# Substitutions in a nanobody directed at a HicA toxin

An arginine set among leucines on a helix is the most distinctive residue of this site on the HicA toxin, part of a toxin-antitoxin system from Paenibacillus. The site also takes in neighbouring strands and loops, mixing hydrophobic side chains with several acidic ones. The binder was a nanobody (VHH) of 121 residues.

Target sequence, possibly one domain of the protein: MSKQMSEHEAFELEKLDIERLVEQGYRICSVREHLEGAHVTWAHPDFPGENVEQHVGTASGRKWFSHILIRQLQEQRSA

Starting nanobody: QVQLVESGGGLVQAGGSLRLSCAASGFTLSSANTHWYRQAPGKEREWVAAISSRGGSTHYADSVKGRFTISRDNAKNTVYLQMNSLKPEDTAVYYCNVIATPSGGRIRGYWGQGTQVTVSS

Folding the sequences together gives this model.
Amino acid sequence: MSKQMSEHEAFELEKLDIERLVEQGYRICSVREHLEGAHVTWAHPDFPGENVEQHVGTASGRKWFSHILIRQLQEQRSA
Amino acid sequence: QVQLVESGGGLVQAGGSLRLSCAASGFTLSSANTHWYRQAPGKEREWVAAISSRGGSTHYADSVKGRFTISRDNAKNTVYLQMNSLKPEDTAVYYCNVIATPSGGRIRGYWGQGTQVTVSS
């Protein structure tokens, strides 16, 4: 019970940060998987050198940024 | 202006303890997830621990789980990393990091300057 609630809270905060980065125009530029989660690097085309590094440790958080990455790739193909 | 300042590093014998602090100014730490990272010479920076903005969730890398405890004191706007049972492989510069939006600004990643932890055998 407490572990499941902790995992949900962690996901919600990961999701919030992901959504804020997307809303501000950031794009995923790299993802590195490791045993403890994913290290996601976000870049903004207008602010080179100001990348944001994010640790995404929950399975739901990894699904969420994967959804964003797929959408990002679809936008590139339609341009 | 957002600033993060780490402190509490030093030289300690294996098996010893240190408490690191990350003091924030220019924003409220309880409004952001706070992370600790570390970087040993010649290695990539590695994630160590995190505490959620709401203060309920803590998360740790397997290499430190059970030995390190992250906590937050909202009144002091400070996050702590209590490091127990230290090992020589914990030797690194330790950094705190947040993703935050300052008033009137854009979301950014912020890093402190780091604090050196050296664990001798």

All structures and effects on binding were computed, not measured, and reflect how a structure prediction model judged the interface. Residues are numbered sequentially along each chain, not by an antibody scheme. Each mutant was made from, and compared with, the best design up to that point, called the baseline.

In the starting model, the binder's CDR3 lay against the target's Arg20, Leu21, Gln24, Phe47, Glu50, Val52 and Gln54, while CDR1 reached the target's Leu13 and His55. The framework contributed salt bridges to the target's Arg32 and Glu53.

## 1. Isoleucine 99 to histidine

Checked in silico, isoleucine 99 to histidine looked like a large downgrade. In CDR3, Ile99 had rested against the target's Val52 and Gln54, whereas the mutant could not be placed on the target reliably. A polar ring was probably a poor replacement for an aliphatic side chain beside a valine. The substitution was dropped.

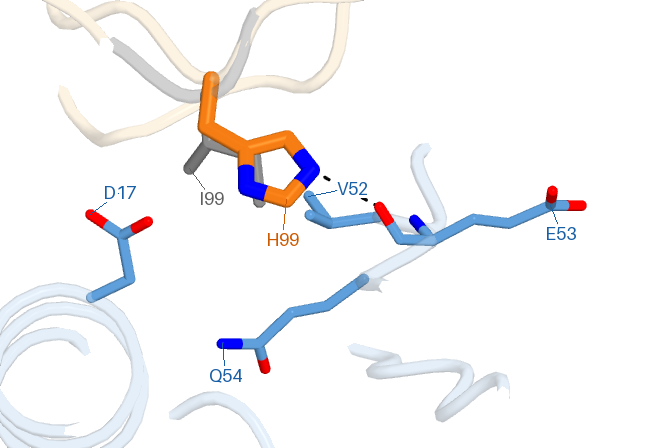
Isoleucine 99 to histidine, with the old side chain in gray, the new one in orange and the target's Asp17, Val52, Glu53 and Gln54 in blue. Here and below, any dashes link polar atoms that lie close in one sampled model; the text counts only contacts that most of the models share.

## 2. Alanine 100 to serine

In the alanine 100 to serine mutant, predicted recognition of the target was intact. Ala100 in CDR3 had only grazed the target's Arg20, and serine made no consistent contact, although the binder's Arg106 now met the target's Tyr26. A small side chain at this marginal position apparently mattered little, and the baseline was kept.

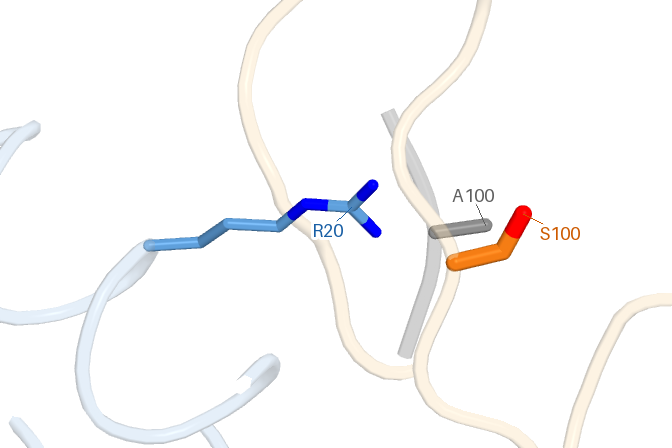
Alanine 100 to serine, shown with the target's Arg20.

## 3. Glycine 56 to asparagine and threonine 101 to tyrosine

With glycine 56 to asparagine and threonine 101 to tyrosine applied, binding was expected to persist unchanged. Position 56 in CDR2 lost its faint contact with the target's Glu9. In CDR3, the hydrogen bond from Thr101 to the target's Arg20 gave way to a tyrosine that only brushed Arg20 and Gln24. The binder's Asp62 also left the target's Glu36. These changes were either minor or offsetting, and neither substitution was retained.

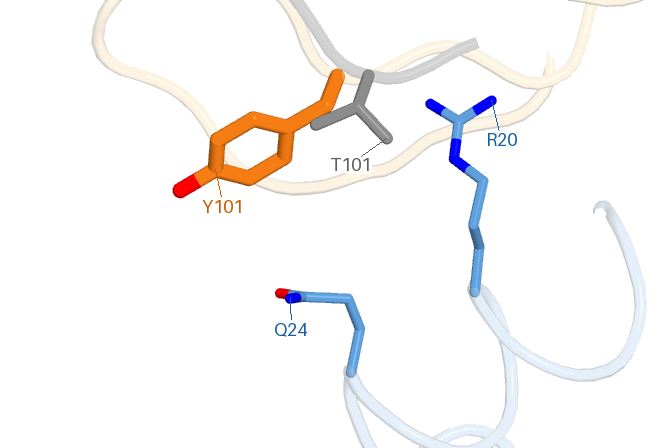
Threonine 101 to tyrosine, shown with the target's Arg20 and Gln24.

## 4. Serine 57 to glutamate

Serine 57 to glutamate looked like a wash in silico. Ser57 in CDR2 had skimmed the target's Ser6 and Ala10. Glutamate found no steady partner, plausibly because this stretch of helix is itself acidic, and the binder's Asp62 again lost contact with the target's Glu36. The baseline stood.

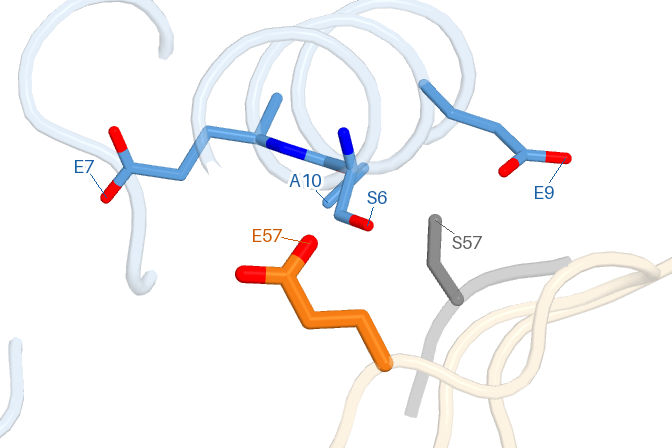
Serine 57 to glutamate, shown with the target's Ser6, Glu7, Glu9 and Ala10.

## 5. Glycine 56 to phenylalanine

The glycine 56 to phenylalanine mutant was predicted to recognize the target about as well as the baseline. A glancing contact with the target's Glu9 was replaced by a backbone hydrogen bond to its Ser6. Tolerance of so large a ring suggested open space around this CDR2 position, but the substitution was not adopted.

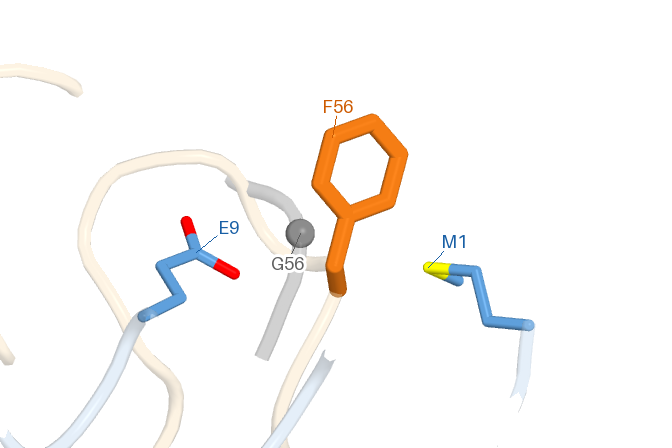
Glycine 56 to phenylalanine, shown with the target's Met1 and Glu9.

## 6. Isoleucine 99 to phenylalanine

When isoleucine 99 to phenylalanine was applied, modelled binding weakened sharply. The isoleucine's contacts with the target's Val52 and Gln54 gave way to an uncertain complex. Since a hydrophobic ring fared as poorly as histidine, shape and bulk seemed a likelier obstacle than polarity alone. Isoleucine was kept.

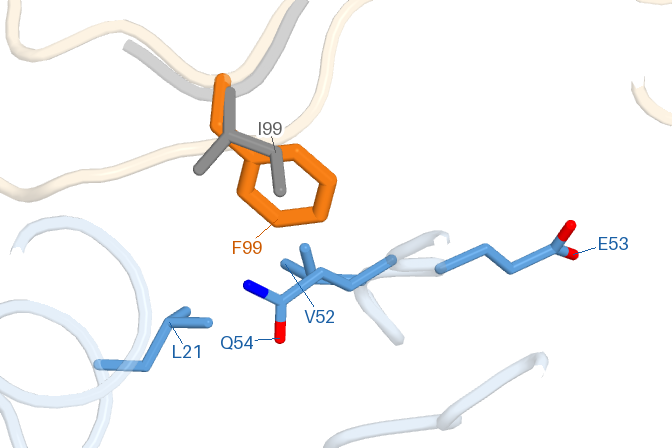
Isoleucine 99 to phenylalanine, with the mutant laid onto the earlier design's pose beside the target's Leu21, Val52, Glu53 and Gln54.

## 7. Glycine 55 to threonine and glycine 56 to alanine

Checked together in silico, glycine 55 to threonine and glycine 56 to alanine looked like a large upgrade. Neither new CDR2 residue held a steady contact with the target, but the nanobody shifted its pose. The binder's Asn33 gained a hydrogen bond to the backbone of the target's Leu13, its Glu44 gained one to the target's His34, and its Ser57 settled against the target's Glu9. Contacts from the binder's Asp62, Ile99 and Thr101 to the target's Glu36, Gln54 and Arg20, respectively, were lost.

Replacing two flexible glycines may have restrained CDR2 in a shape suited to the new pose, although neither substitution could be credited alone. Both entered the baseline.

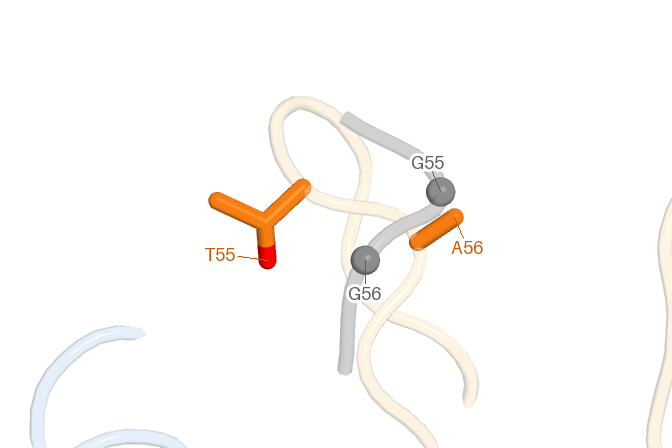
Glycine 55 to threonine and glycine 56 to alanine, with the preceding binder laid onto the mutant's pose and no target residue close enough to be drawn.

## 8. Isoleucine 99 to leucine

In the isoleucine 99 to leucine mutant, predicted recognition was better. In the shifted pose, both residues lay against the target's Asp17, Leu21 and Val52 and made a backbone hydrogen bond to its Arg20, so the contacts did not explain the gain. Leucine keeps the same aliphatic volume but branches farther from the backbone, which may have eased the fit between helix and strand. It was carried forward.

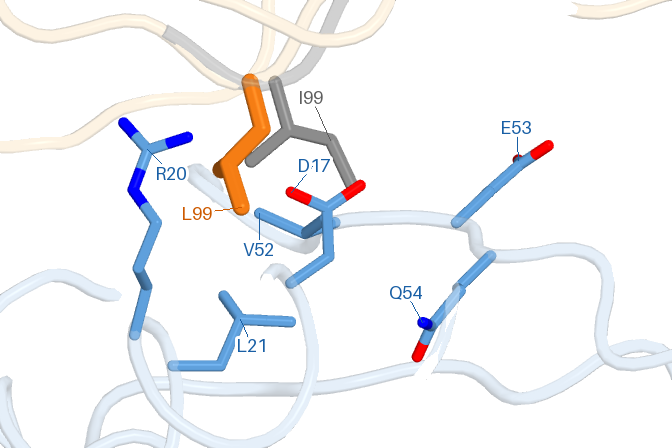
Isoleucine 99 to leucine, shown with the target's Asp17, Arg20, Leu21, Val52, Glu53 and Gln54.

## 9. Glycine 109 to serine

With glycine 109 to serine applied, binding was expected to hold at about the same level. Gly109 in CDR3 had lain just within reach of the target's Val52, and serine made fuller contact. There appeared to be room for a small side chain, though a hydroxyl offers little to a valine. The baseline was unchanged.

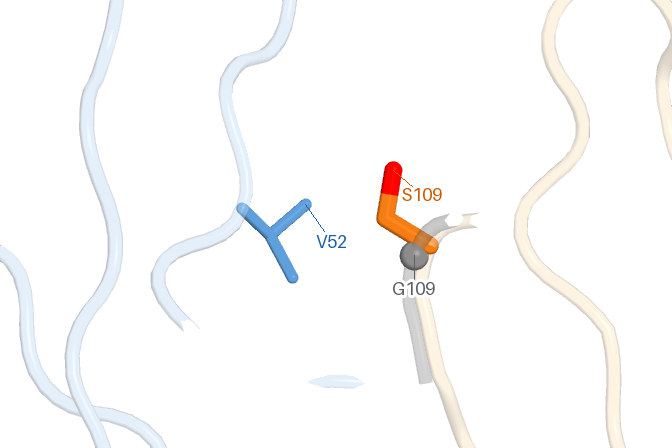
Glycine 109 to serine, shown with the target's Val52.

## 10. Serine 52 to valine and arginine 106 to leucine

In silico, serine 52 to valine with arginine 106 to leucine looked like a severe downgrade. Ser52 in CDR2 had grazed the target's Leu13, while Arg106 in CDR3 had lain against the target's Phe47 and formed a salt bridge with its Glu50. The mutant yielded no dependable complex. Leucine cannot supply that charge pairing, but the valine may also have contributed. Both were discarded.

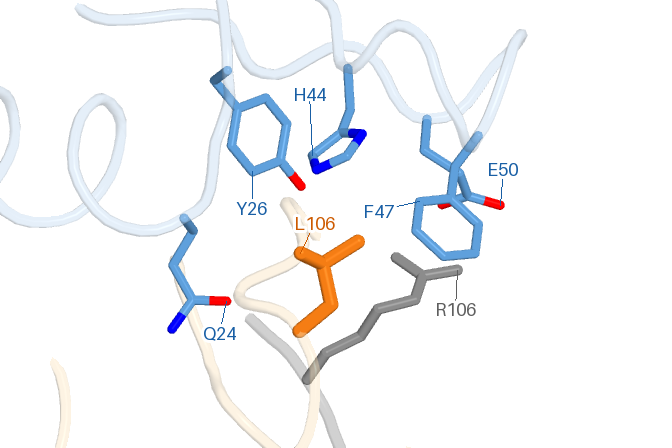
Arginine 106 to leucine, shown with the target's Gln24, Tyr26, His44, Phe47 and Glu50.

## 11. Alanine 100 to serine and arginine 106 to valine

In the mutant combining alanine 100 to serine and arginine 106 to valine, predicted recognition was far poorer. No reliable pose remained to compare with the alanine's light contact with the target's Arg20 or the arginine's hold on its Phe47 and Glu50. Serine 100 alone had been tolerated, albeit on an earlier baseline, so loss of the long, positive side chain was the likelier cause. Neither substitution was kept.

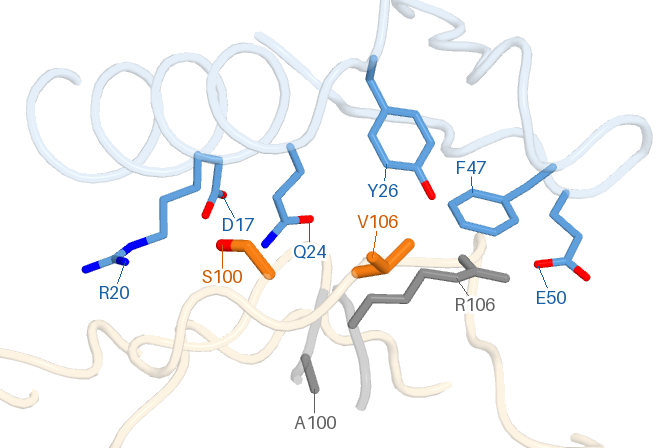
Arginine 106 to valine and alanine 100 to serine, shown with the target's Asp17, Arg20, Gln24, Tyr26, Phe47 and Glu50.

## 12. Leucine 99 to histidine

When leucine 99 to histidine was applied, computed binding weakened greatly. Leucine had sat among the target's Asp17, Leu21 and Val52, whereas the mutant could not be positioned with confidence. Rings had now been unfavorable on both baselines, consistent with a space shaped for an aliphatic side chain. Leucine stayed.

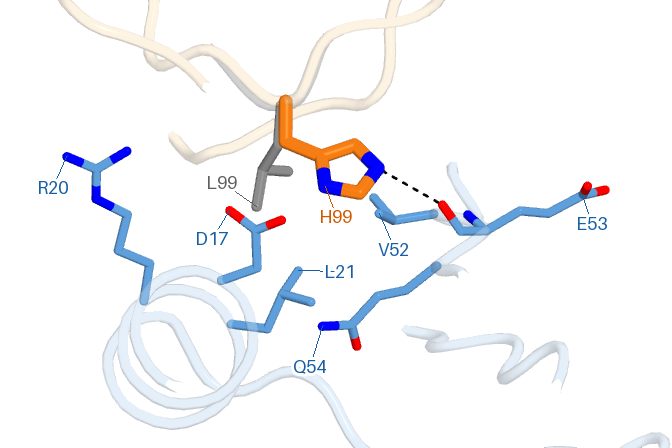
Leucine 99 to histidine, shown with the target's Asp17, Arg20, Leu21, Val52, Glu53 and Gln54.

## 13. Serine 57 to threonine

Checked in silico, serine 57 to threonine looked like a major downgrade. Threonine preserved the contact with the target's Glu9, but the binder's Asn33 lost its hydrogen bond to the backbone of the target's Leu13. Unbranched glutamate had been tolerated in the earlier pose, where this position was only marginally engaged. In the closer arrangement, threonine's added methyl may have displaced the loops from the helix. Serine was retained.

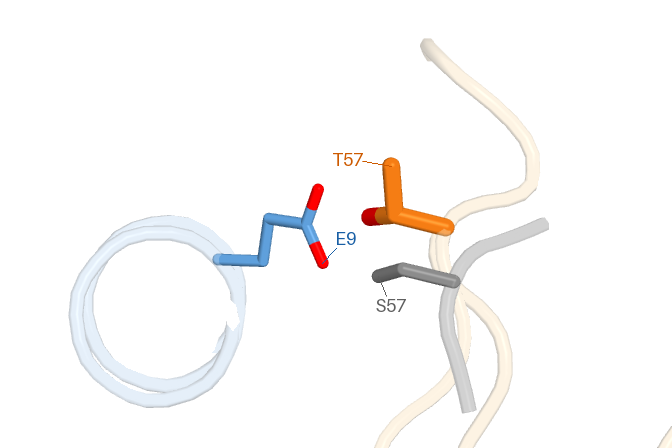
Serine 57 to threonine, shown with the target's Glu9.

## 14. Serine 52 to valine and arginine 108 to proline

The mutant carrying serine 52 to valine and arginine 108 to proline was predicted to recognize the target far less well. Ser52 had been marginally in touch with the target's Leu13, and Arg108 in CDR3 had formed a salt bridge with the target's Glu50. No trustworthy pose emerged. Proline removes the charge and constrains the backbone, but valine 52 was also present in mutant 10, so responsibility remained unresolved. The pair was rejected.

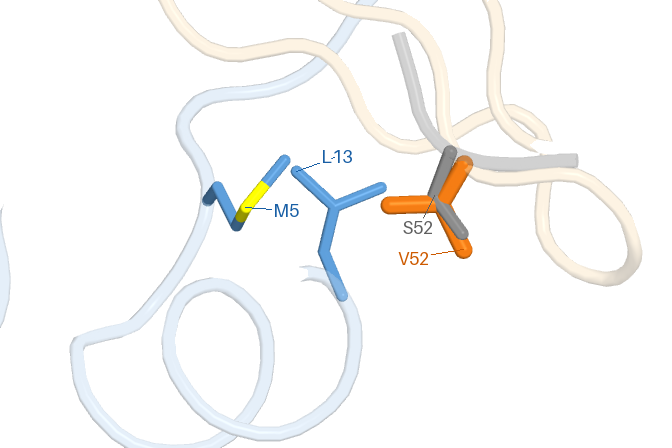
Serine 52 to valine, shown with the target's Met5 and Leu13.

## 15. Alanine 100 to tyrosine

With alanine 100 to tyrosine applied, binding was expected to weaken substantially. Tyrosine lost alanine's slight contact with the target's Arg20 and found no replacement. The binder's Arg106 gained a hydrogen bond to the target's Tyr26, and its Ile107 gained contacts with the target's Leu21 and Gln24. However, the binder's Asn33 lost hydrogen bonds to the target's Leu13 and Asp17, and its Tyr37 lost one to the backbone of the target's His55. Unlike serine, the bulky ring may have tilted the interface toward one end. Alanine was kept.

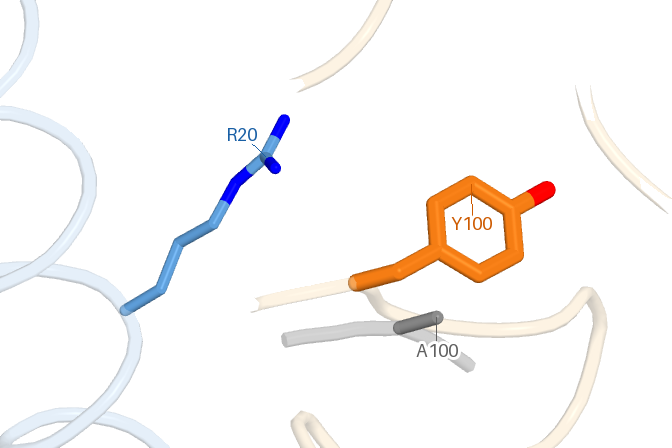
Alanine 100 to tyrosine, shown with the target's Arg20.

## 16. Isoleucine 107 to leucine

Isoleucine 107 to leucine looked like an upgrade in silico. Both CDR3 residues rested on the target's Arg20 and Gln24 and made a backbone hydrogen bond to its Tyr26, but leucine also reached the target's Leu21. This added hydrophobic contact, beside the patch already engaged by the binder's Leu99, probably accounted for the gain. The substitution joined the baseline.

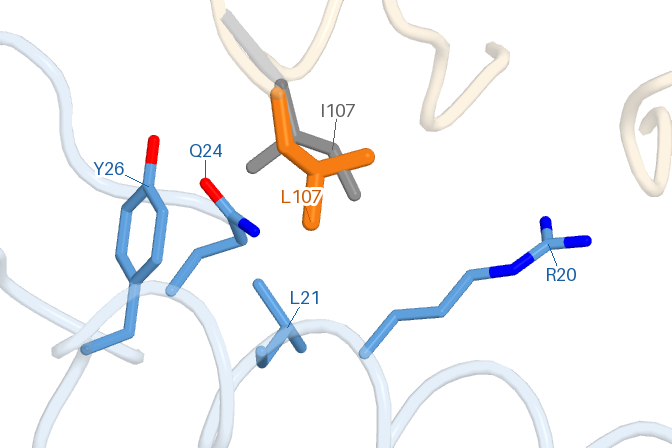
Isoleucine 107 to leucine, shown with the target's Arg20, Leu21, Gln24 and Tyr26.

## 17. Glycine 109 to tyrosine

In the glycine 109 to tyrosine mutant, modelled recognition was much poorer. Glycine had lain at the edge of the target's Val52, and with tyrosine the complex became uncertain. A gap that accepted serine was presumably too narrow for an aromatic ring. The baseline was kept.

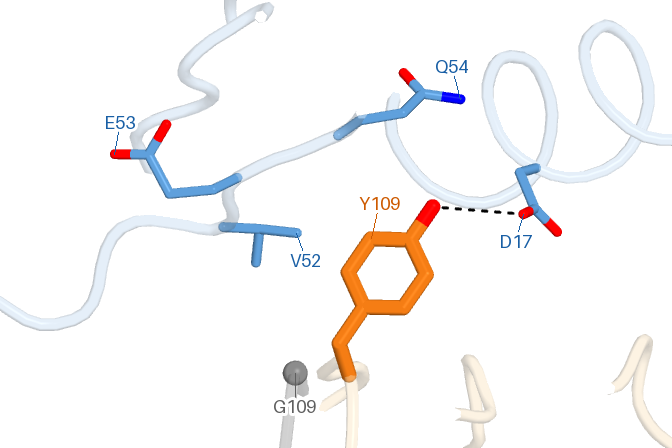
Glycine 109 to tyrosine, shown with the target's Asp17, Val52, Glu53 and Gln54.

## 18. Serine 31 to alanine

When serine 31 to alanine was applied, predicted binding was essentially unchanged. Either CDR1 residue only brushed the target's Arg20, suggesting that the hydroxyl contributed little. The substitution was not adopted.

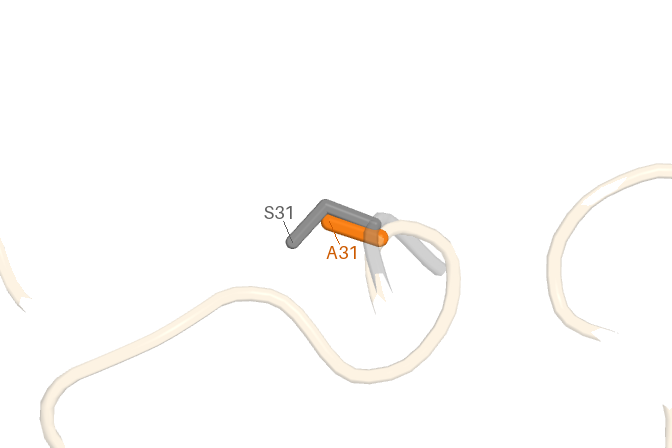
Serine 31 to alanine, with no target residue close enough to be drawn.

## The best design

The best design was mutant 16, which combined glycine 55 to threonine, glycine 56 to alanine, isoleucine 99 to leucine and isoleucine 107 to leucine. It was predicted to bind far better than the starting nanobody, with a confidently modelled interface.

Final sequence: QVQLVESGGGLVQAGGSLRLSCAASGFTLSSANTHWYRQAPGKEREWVAAISSRTASTHYADSVKGRFTISRDNAKNTVYLQMNSLKPEDTAVYYCNVLATPSGGRLRGYWGQGTQVTVSS

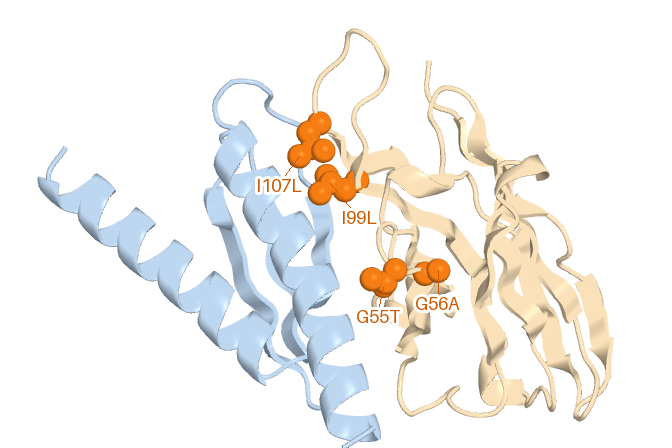
The whole final complex, with the target in pale blue, the binder in pale orange and the side chains that differ from the start as orange spheres.

## What the target wants from a binder

The predictions favored aliphatic side chains around the target's Leu21. Leucine suited binder position 99, among the target's Asp17, Leu21 and Val52, and position 107, across the target's Arg20, Leu21 and Gln24. They also favored keeping the binder's Arg106 and Arg108 paired with the target's Glu50, although these arginines were only replaced alongside other substitutions.

Along the target's helix, the preferred models had the binder's Asn33 hydrogen-bonded to Leu13 and Asp17, with Ser57 and His59 of CDR2 against Glu9. Threonine 55 and alanine 56 were favored as a pair, apparently through loop shape. The framework completed the interface, with the binder's Glu44 engaging the target's Arg32 and His34, its Tyr37 and Trp47 meeting the target's His55, and its Trp111 lying on the target's Glu53.

The predictions disfavored rings at binder position 99, tyrosine at 100 or 109 where small residues fitted, and threonine at 57. Valine at 52 remained suspect but was never tested alone. Overall, they favored modest refinements of aliphatic shape that left the surrounding hydrogen bonds and salt bridges in place.